Engineer: An arginine on a helix marks this site, with leucines and an isoleucine nearby. The target is a MaoC family dehydratase from Chloroflexota, and the binder is an antibody Fv, numbered sequentially along each chain.

Target: MQDAAIDLGSWQITADGVREYLDAVGDTSPVYLETRTPPPLMLTARVVGLLLERLSLPDGAIHSLQDVETVNAPPIGGEVSATARLEPARERVGMRFLTVHYSVADANRGCPLQRGKTTVLLPAAADGGDGSADDSR

Starting binder: VH: QVQLVQSGAEVKKPGASVKVSCKASGYTSTSYIVHWVRQAPGQGLEWIGEFLIFVGQANYNEKFKSKATMTVDTSTNTAYMELSSLRSEDTAVYYCASVSITRPHNALEYWGQGTLVTVSS VL: DIQMTQSPSSLSASVGDRVTITCSASSSVKPLYWYQQKPGKAPKLLIYDTSKLQSGVPSRFSGSGSGTDYTFTISSLQPEDIATYYCQQRVSTSRTFGQGTKVEIK

Computed backbone of the complex, before any changes:
């Protein structure tokens, strides 16, 4: 995708948010609250949620692949920001693939925290021109 | 600045089809969404559907799924909506609207001037 | 489908009055959007994400609410605010608008 950066905004990491995340995924580990750092996949989950909302993806969209590289951890209480870029959509075997590259940074210092790649599958467009580029008219 | 310019008014007979165009200027990439909204005379706004240009995906309000077909020509940045099997109840002003996915929201930020489609025998 | 009900359907107020419009949903719809449509014109976005003003929108406009109940306020009505105002939800696939509230000056 050429140069369009998606601003996913910023948000604060809170202890309550970490507890809610750990409870939702069934993780009883005390380490994140003890070290005052969020689980890395908590950041990933937030980014994916923001992407689904901003891109207006249809109900049939499937989150298929997730790559995550952790560069550093933000503190609980810290503020983070995220941006994303889209690859051009690809089609294979009756499915469309949308790949999004994202980064999460410390909102105040700008230092990198996480980079990742999210792949979403969509069904191929229906016959009759739905979802396709228009013919020359 | 983004501008949406729509095709002119149309008068059609019941059973015909119409194709409304919406030319976008001011976008530098395909990273935006085009929406279609209609307004019957004296009535409120009704969302028809959206086209996710960056993936070539149309999402329709179920009410309009068999009535409307949305397409986009990315080489001209022109969105189209075709309405089939027109009935008198389809008489309305049809708006296109858009938002860039780079904005911190997905609200209908820019609007075309509207296209009146009149269906009468 | 999520039903959106605006109240009142119309109102008449004097310049300088505080005007309040409510939008009630049949189920939770956060965030909510507000649009202004002047007679003979296309709608214009005023408020996104329930309470955030679009660039260039005067500060006399505000929004609040959560869950199923939302409020739009004009703190001091001006002559140029004659319009119909619509809320919109975008949680469900129907992206439903409220039926509109027509605002007039006495």
């Amino acid at each position: 995708m050429q140069d369009a950066a998606i601003d996913l905004g910023s948000w604060q990491i809170t202890a309550d948010g970490v507890r809610e995340y750990l409870d939702a995924v069934g993780d009883t580990s005390p380490v994140y609250l003890e070290t005052r750092t969020p689980p890395p996949l908590m950041l990933t989950a937030r980014v994916v949620g923001l992407l689904l909302e901003r891109l207006s993806l249809p109900d049939g969209a499937i989150h298929s692949l997730q790559d995550v590289e952790t560069v550093n951890a933000p503190p609980i209480g810290g503020e983070v920001s995220a941006t994303a870029r889209l690859e051009p959509a690809r089609e294979r075997v009756g499915m469309r693939f949308l790949t999004v590259h994202y980064s999460v940074a410390d909102a105040n210092r700008g230092c990198p925290l996480q980079r990742g790649k999210t792949t979403v599958l969509l069904p191929a467009a229906a016959d009759g021109g739905d979802g396709s580029a228009d013919d020359s008219r | 600045q983004v501008q949406l310019v729509q095709s002119g008014a149309e008068v059609k007979k019941p059973g015909a089809s119409v194709k409304v165009s919406c030319k976008a200027s001011g976008y530098t990439s395909t990273s935006y969404i085009v929406h279609w909204v209609r307004q019957a005379p004296g009535q409120g706004l009704e969302w028809i559907g959206e086209f996710l240009i960056f993936v070539g995906q149309a999402n329709y309000n179920e009410k309009f799924k068999s009535k409307a077909t949305m397409t986009v020509d990315t080489s001209t940045n022109t969105a189209y909506m075709e309405l089939s099997s027109l009935r008198s109840e389809d008489t309305a002003v049809y708006y296109c609207a858009s938002v860039s996915i780079t904005r911190p929201h997905n609200a209908l930020e820019y609007w075309g001037q509207g296209t009146l489609v009149t269906v009468s025998s | 489908d999520i039903q959106m009900t605006q109240s009142p359907s119309s109102l008449s107020a004097s310049v300088g009055d505080r005007v309040t419009i409510t939008c009630s949903a049949s189920s939770s719809v956060k965030p909510l959007y507000w649009y202004q449509q002047k007679p003979g014109k296309a709608p214009k976005l005023l408020i996104y994400d329930t309470s955030k003003l679009q660039s260039g929108v005067p500060s006399r406009f505000s929004g609040s609410g959560s869950g199923t109940d939302y409020t739009f306020t004009i703190s001091s009505l001006q002559p140029e605010d004659i319009a119909t105002y619509y809320c919109q939800q975008r949680v469900s696939t129907s992206r439903t608008f409220g039926q509109g509230t027509k605002v007039e000056i006495k």

Analyst: Every structure and outcome here is computed, and none is confirmed by experiment. At the start, heavy-chain CDR-H2 lies against target L55, L86, L98 and L122, while CDR-H3 meets target I6 and R54. Each candidate is compared with the parent sequence, the best design so far.

Engineer: How does heavy-chain F54W change binding?

Analyst: It erodes predicted binding. The tryptophan keeps phenylalanine's contacts with target L55 and L86 and reaches M1, but the pose shifts, and heavy-chain V55, I101 and T102 each lose a packing contact. The larger ring probably fits only at its neighbors' expense.

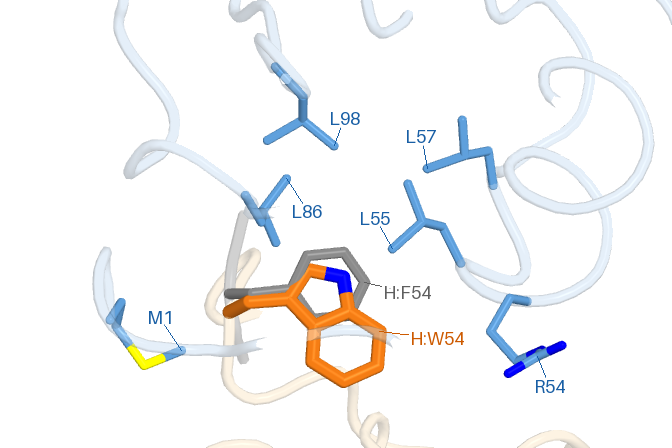
Heavy-chain F54W with target M1, L55 and L86, showing the old side chain in gray, the new in orange and the target in blue. Only one of the repeated predictions is pictured each time, with dashes for its possible hydrogen bonds; the text follows the consensus of the predictions, so the two can differ.

Engineer: What consequence does heavy-chain V55Q have?

Analyst: Predicted binding becomes far weaker. Valine rests against target A89, L98 and L122, with its backbone hydrogen-bonded to R96. Glutamine yields no reliable pose, plausibly because a polar amide is costly to bury among nonpolar residues.

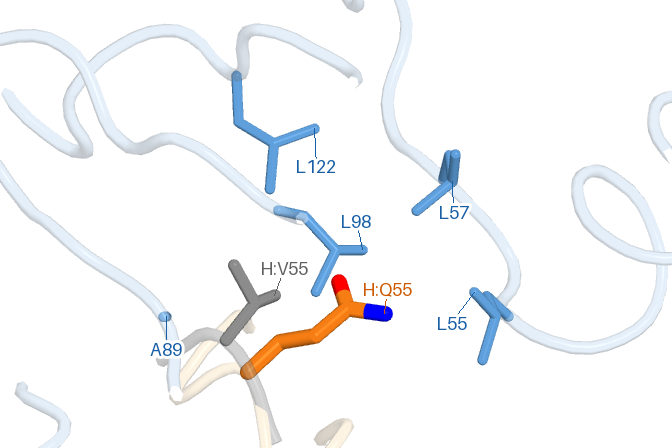
Heavy-chain V55Q with target A89, L98 and L122.

Engineer: What's the verdict on heavy-chain V55N?

Analyst: Very unfavorable: much weaker predicted binding, again without a dependable pose. Asparagine is closer to valine in size, which suggests that polarity matters more than length on this patch.

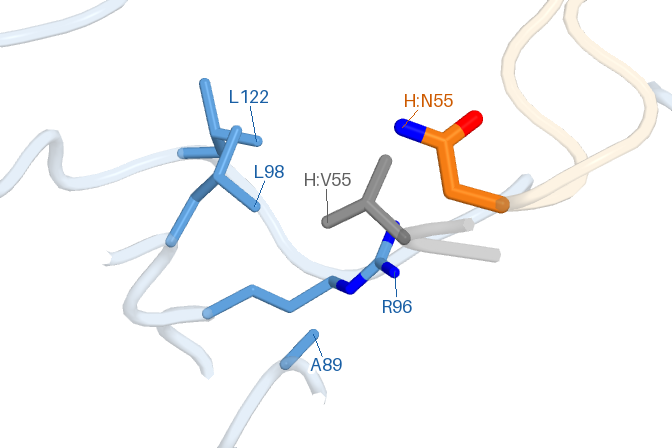
Heavy-chain V55N with target A89, R96, L98 and L122.

Engineer: Does the antibody bind better with heavy-chain P104S?

Analyst: No, about the same, by prediction. Proline only grazes target D7 and R54. Serine settles against D7 and makes a backbone hydrogen bond to R54, but these bring no clear gain, so proline stays.

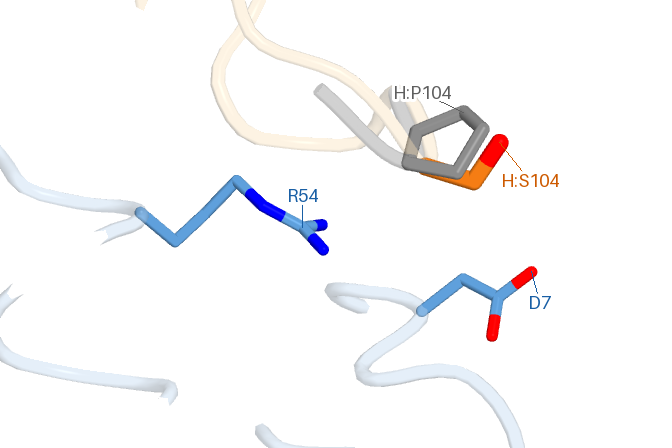
Heavy-chain P104S with target D7 and R54.

Engineer: Identify the impact of heavy-chain F54Y.

Analyst: Predicted binding strength increases. The ring still sits on target L55 and L86, and tyrosine adds a hydrogen bond to the L55 backbone. The pose shifts, costing two packing contacts elsewhere, while heavy-chain I101 gains a backbone bond to target R54 and heavy-chain Q57 reaches target A125. Tyrosine seems to supply a polar anchor without tryptophan's bulk. It joins the parent sequence.

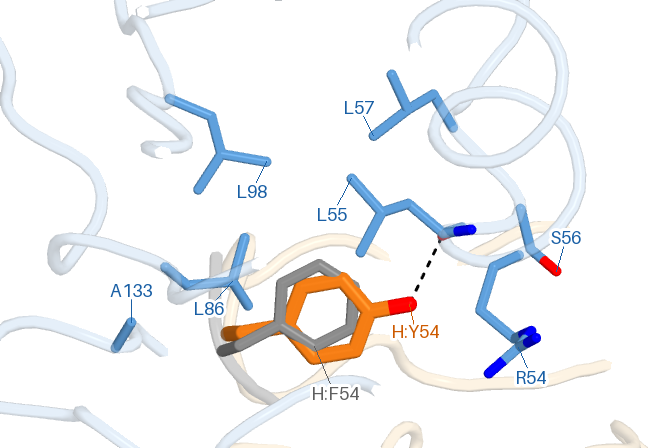
Heavy-chain F54Y with target R54, L55 and L86.

Engineer: Explain what heavy-chain Q57R+S100D+I101L does.

Analyst: It boosts predicted binding. Position 57 trades its contact with target A125 for A124 and a hydrogen bond to the P123 backbone, despite bringing a positive charge near target R96. Heavy-chain D100 brushes target R54, where serine had no steady contact. Heavy-chain L101 keeps target I6 and the bond to R54, exchanges packing on L86 for R54, and pairs backbone to backbone with D7. In CDR-H1, S29 and T30 also engage the target around D3. All three mutations carry forward, and none can be credited alone.

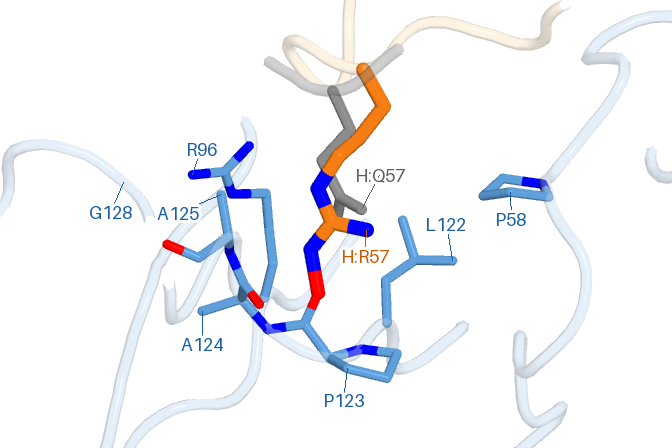
Heavy-chain Q57R with target R96, P123, A124 and A125.

Engineer: What follows from heavy-chain R57V+P104E+N106Q?

Analyst: Little; predicted binding is essentially unchanged. Valine loses arginine's bond to target P123 but removes the like charge beside R96. Glutamate replaces proline's packing on target D7 with a like-charge approach. Glutamine preserves asparagine's packing and hydrogen bonds with target R54. Elsewhere, bonds to target S56 and E53 appear while those to D3 vanish. Gains and losses may cancel, and the parent sequence stands.

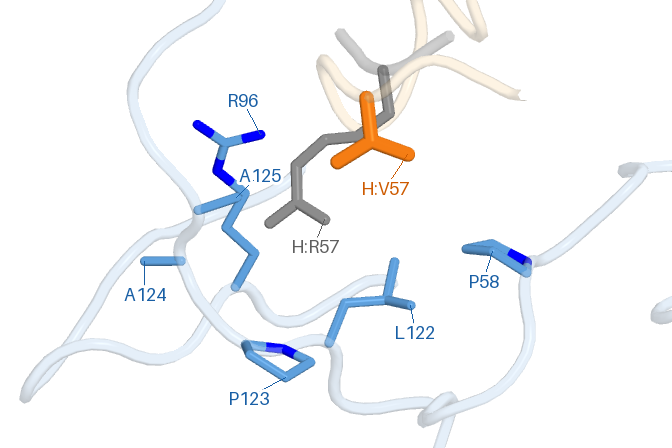
Heavy-chain R57V with target R96, P123 and A124.

Engineer: And the verdict on heavy-chain N59K?

Analyst: Indifferent: no real predicted change. Asparagine already bonds to the backbone of target S56. Lysine keeps that and bonds to the serine's side chain too, but an extra hydrogen bond may do little more than replace one to water. Asparagine remains.

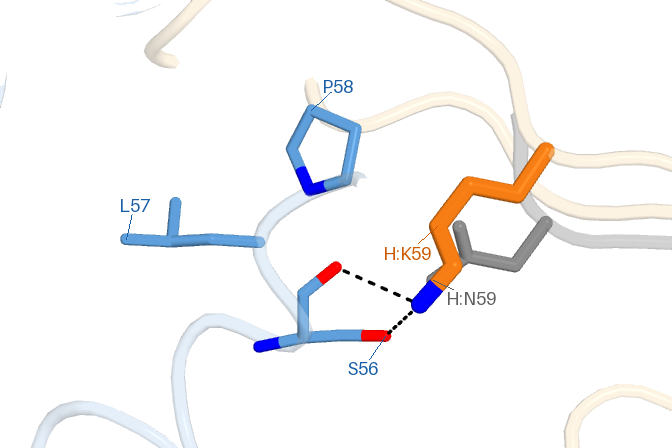
Heavy-chain N59K with target S56, L57 and P58.

Engineer: Is binding better with heavy-chain G56A?

Analyst: No, it is predicted to be about the same. Glycine is only just in contact with target R96, whereas alanine makes a backbone bond to it. Heavy-chain T30 loses its bonds to target D3, perhaps offsetting that. Glycine is retained.

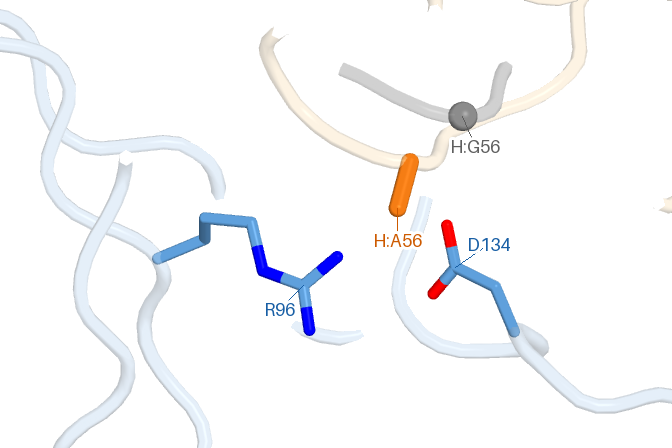
Heavy-chain G56A with target R96 and D134.

Engineer: What is the impact of heavy-chain F51V?

Analyst: Computed binding strength increases. Neither residue has a steady target contact in this background, and the one addition is heavy-chain S31 meeting target I6. The contacts hardly explain the gain, though a smaller side chain might let the loops settle differently. V51 enters the parent sequence.

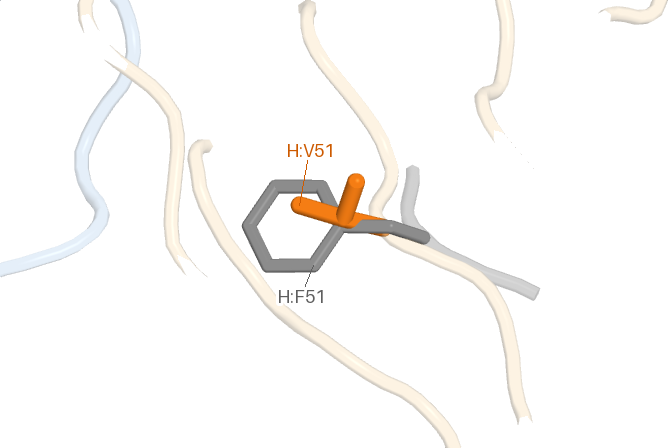
Heavy-chain F51V, with no target residue near enough to be drawn.

Engineer: How does heavy-chain N106D affect binding?

Analyst: It severely erodes predicted binding, leaving no trustworthy pose. Asparagine lies against target R54 and bonds to both its side chain and its backbone, as glutamine does. Aspartate might seem a natural partner for arginine, but it lacks the amide's hydrogen-bond donor and brings negative charge toward target E53. Either could be responsible.

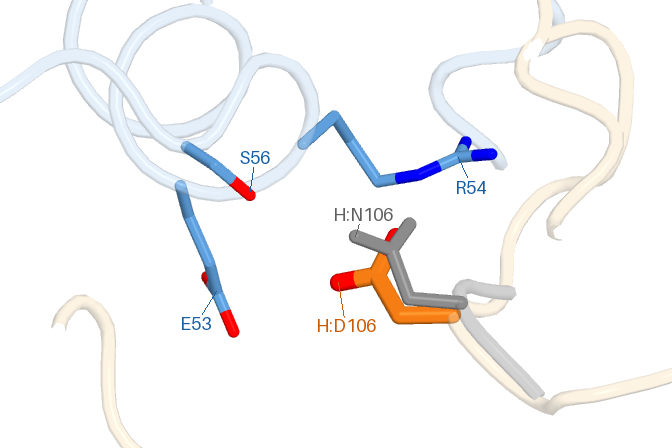
Heavy-chain N106D laid onto the parent sequence's pose, with target E53, R54 and S56.

Engineer: What consequence does heavy-chain P104H have?

Analyst: Predicted binding becomes weaker. Histidine contacts target D7 as proline does, but the pose moves and heavy-chain N106 loses its bond to the target R54 backbone. Since serine is tolerated here, the bulky ring is a likelier cause than the loss of proline.

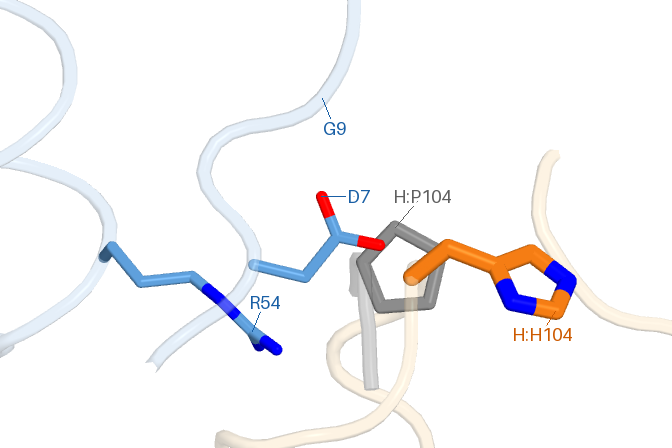
Heavy-chain P104H with target D7, G9 and R54.

Engineer: What's the verdict on heavy-chain R57I?

Analyst: Unfavorable: weaker predicted binding. Isoleucine gives up the bond to target P123 and leans on P58 and L122. The pose shifts, and despite some new contacts, heavy-chain Y54 loses its bond to target L55. That rearrangement may be the cost, since valine also drops the P123 bond yet holds level, albeit alongside two other mutations.

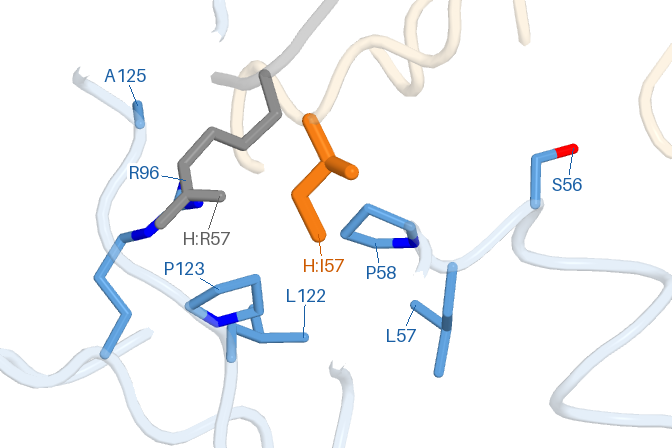
Heavy-chain R57I with target P58, R96, L122 and P123.

Engineer: Does heavy-chain S31I improve binding?

Analyst: No, the prediction is about the same. Serine touches only target I6, while isoleucine also covers Q2, A4 and L86. However, the pose shifts and heavy-chain L101 loses its backbone pairing with target D7, which may cancel the extra packing. Serine stays.

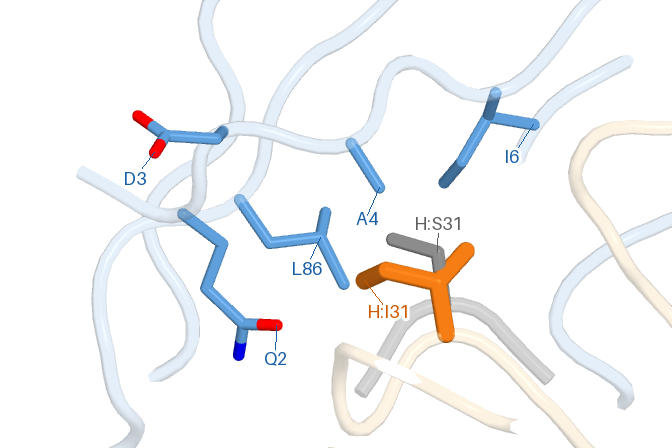
Heavy-chain S31I with target Q2, A4, I6 and L86.

Engineer: Identify the impact of light-chain R90G.

Analyst: Predicted binding strength is unaffected. This CDR-L3 arginine merely skims target S56, and glycine has no steady contact. Light-chain R95 also loses its bond to that serine, suggesting that these contacts contribute little. The mutation is not kept.

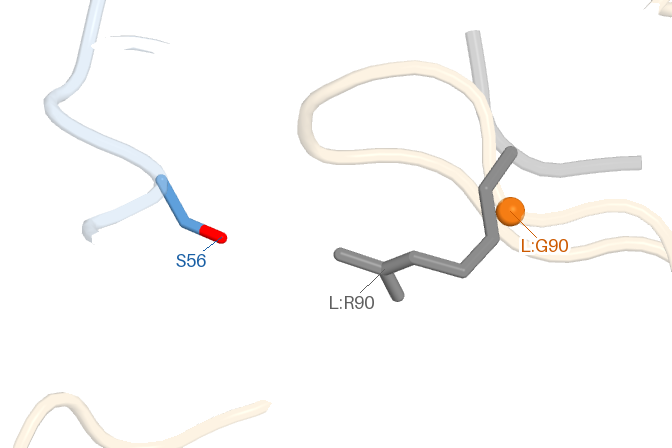
Light-chain R90G with target S56.

Engineer: What does heavy-chain S31A do?

Analyst: It leaves predicted binding as is. Alanine meets target I6 just as serine does, though heavy-chain S29 slips off target D3. The hydroxyl appears dispensable, but removing it gains nothing.

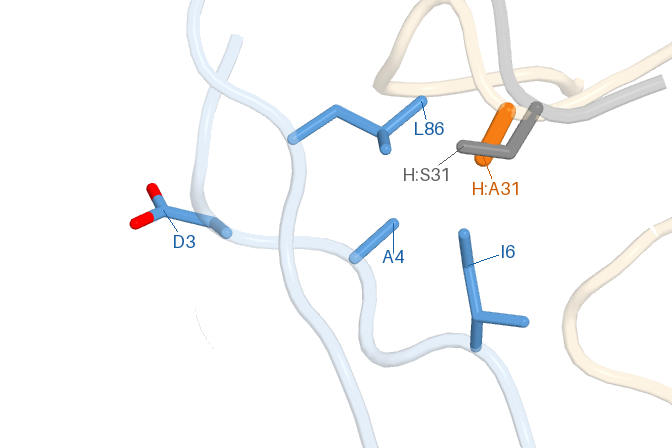
Heavy-chain S31A with target D3, A4, I6 and L86.

Engineer: Which design comes out best overall?

Analyst: The one carrying heavy-chain F51V+F54Y+Q57R+S100D+I101L, with the light chain unchanged. Its interface is confidently modelled, and its predicted binding is far better than at the start.

Final binder: VH: QVQLVQSGAEVKKPGASVKVSCKASGYTSTSYIVHWVRQAPGQGLEWIGEVLIYVGRANYNEKFKSKATMTVDTSTNTAYMELSSLRSEDTAVYYCASVDLTRPHNALEYWGQGTLVTVSS VL: DIQMTQSPSSLSASVGDRVTITCSASSSVKPLYWYQQKPGKAPKLLIYDTSKLQSGVPSRFSGSGSGTDYTFTISSLQPEDIATYYCQQRVSTSRTFGQGTKVEIK

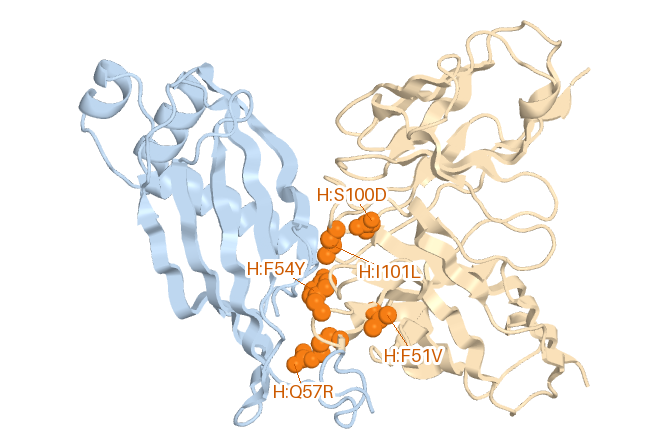
The final complex, with the target in pale blue, the binder in pale orange and side chains that differ from the start as orange spheres.

Engineer: So what does this target want from a binder?

Analyst: The predictions favor an interface carried by heavy-chain CDR-H2 and CDR-H3. In CDR-H2, they favor tyrosine at 54, packing on target L55 and L86 while bonding to the backbone, and nonpolar valine at 55 against target L98 and L122. Valine also beats phenylalanine at 51, apparently indirectly. In CDR-H3, they favor a neutral amide at 106 to hold target R54, and a compact residue at 104. Heavy-chain R57, D100 and L101 are supported as a set, with R57 and L101 bonding to the target backbone.

On the heavy chain, they disfavor amides at 55 and aspartate at 106 most strongly, and also tryptophan at 54, histidine at 104 and isoleucine at 57. Heavy-chain positions 31, 56 and 59 and light-chain position 90 tolerate the mutations tried. Added contacts bring no predicted gain when they disturb the hydrogen bonds to the backbone of target D7, R54 or L55.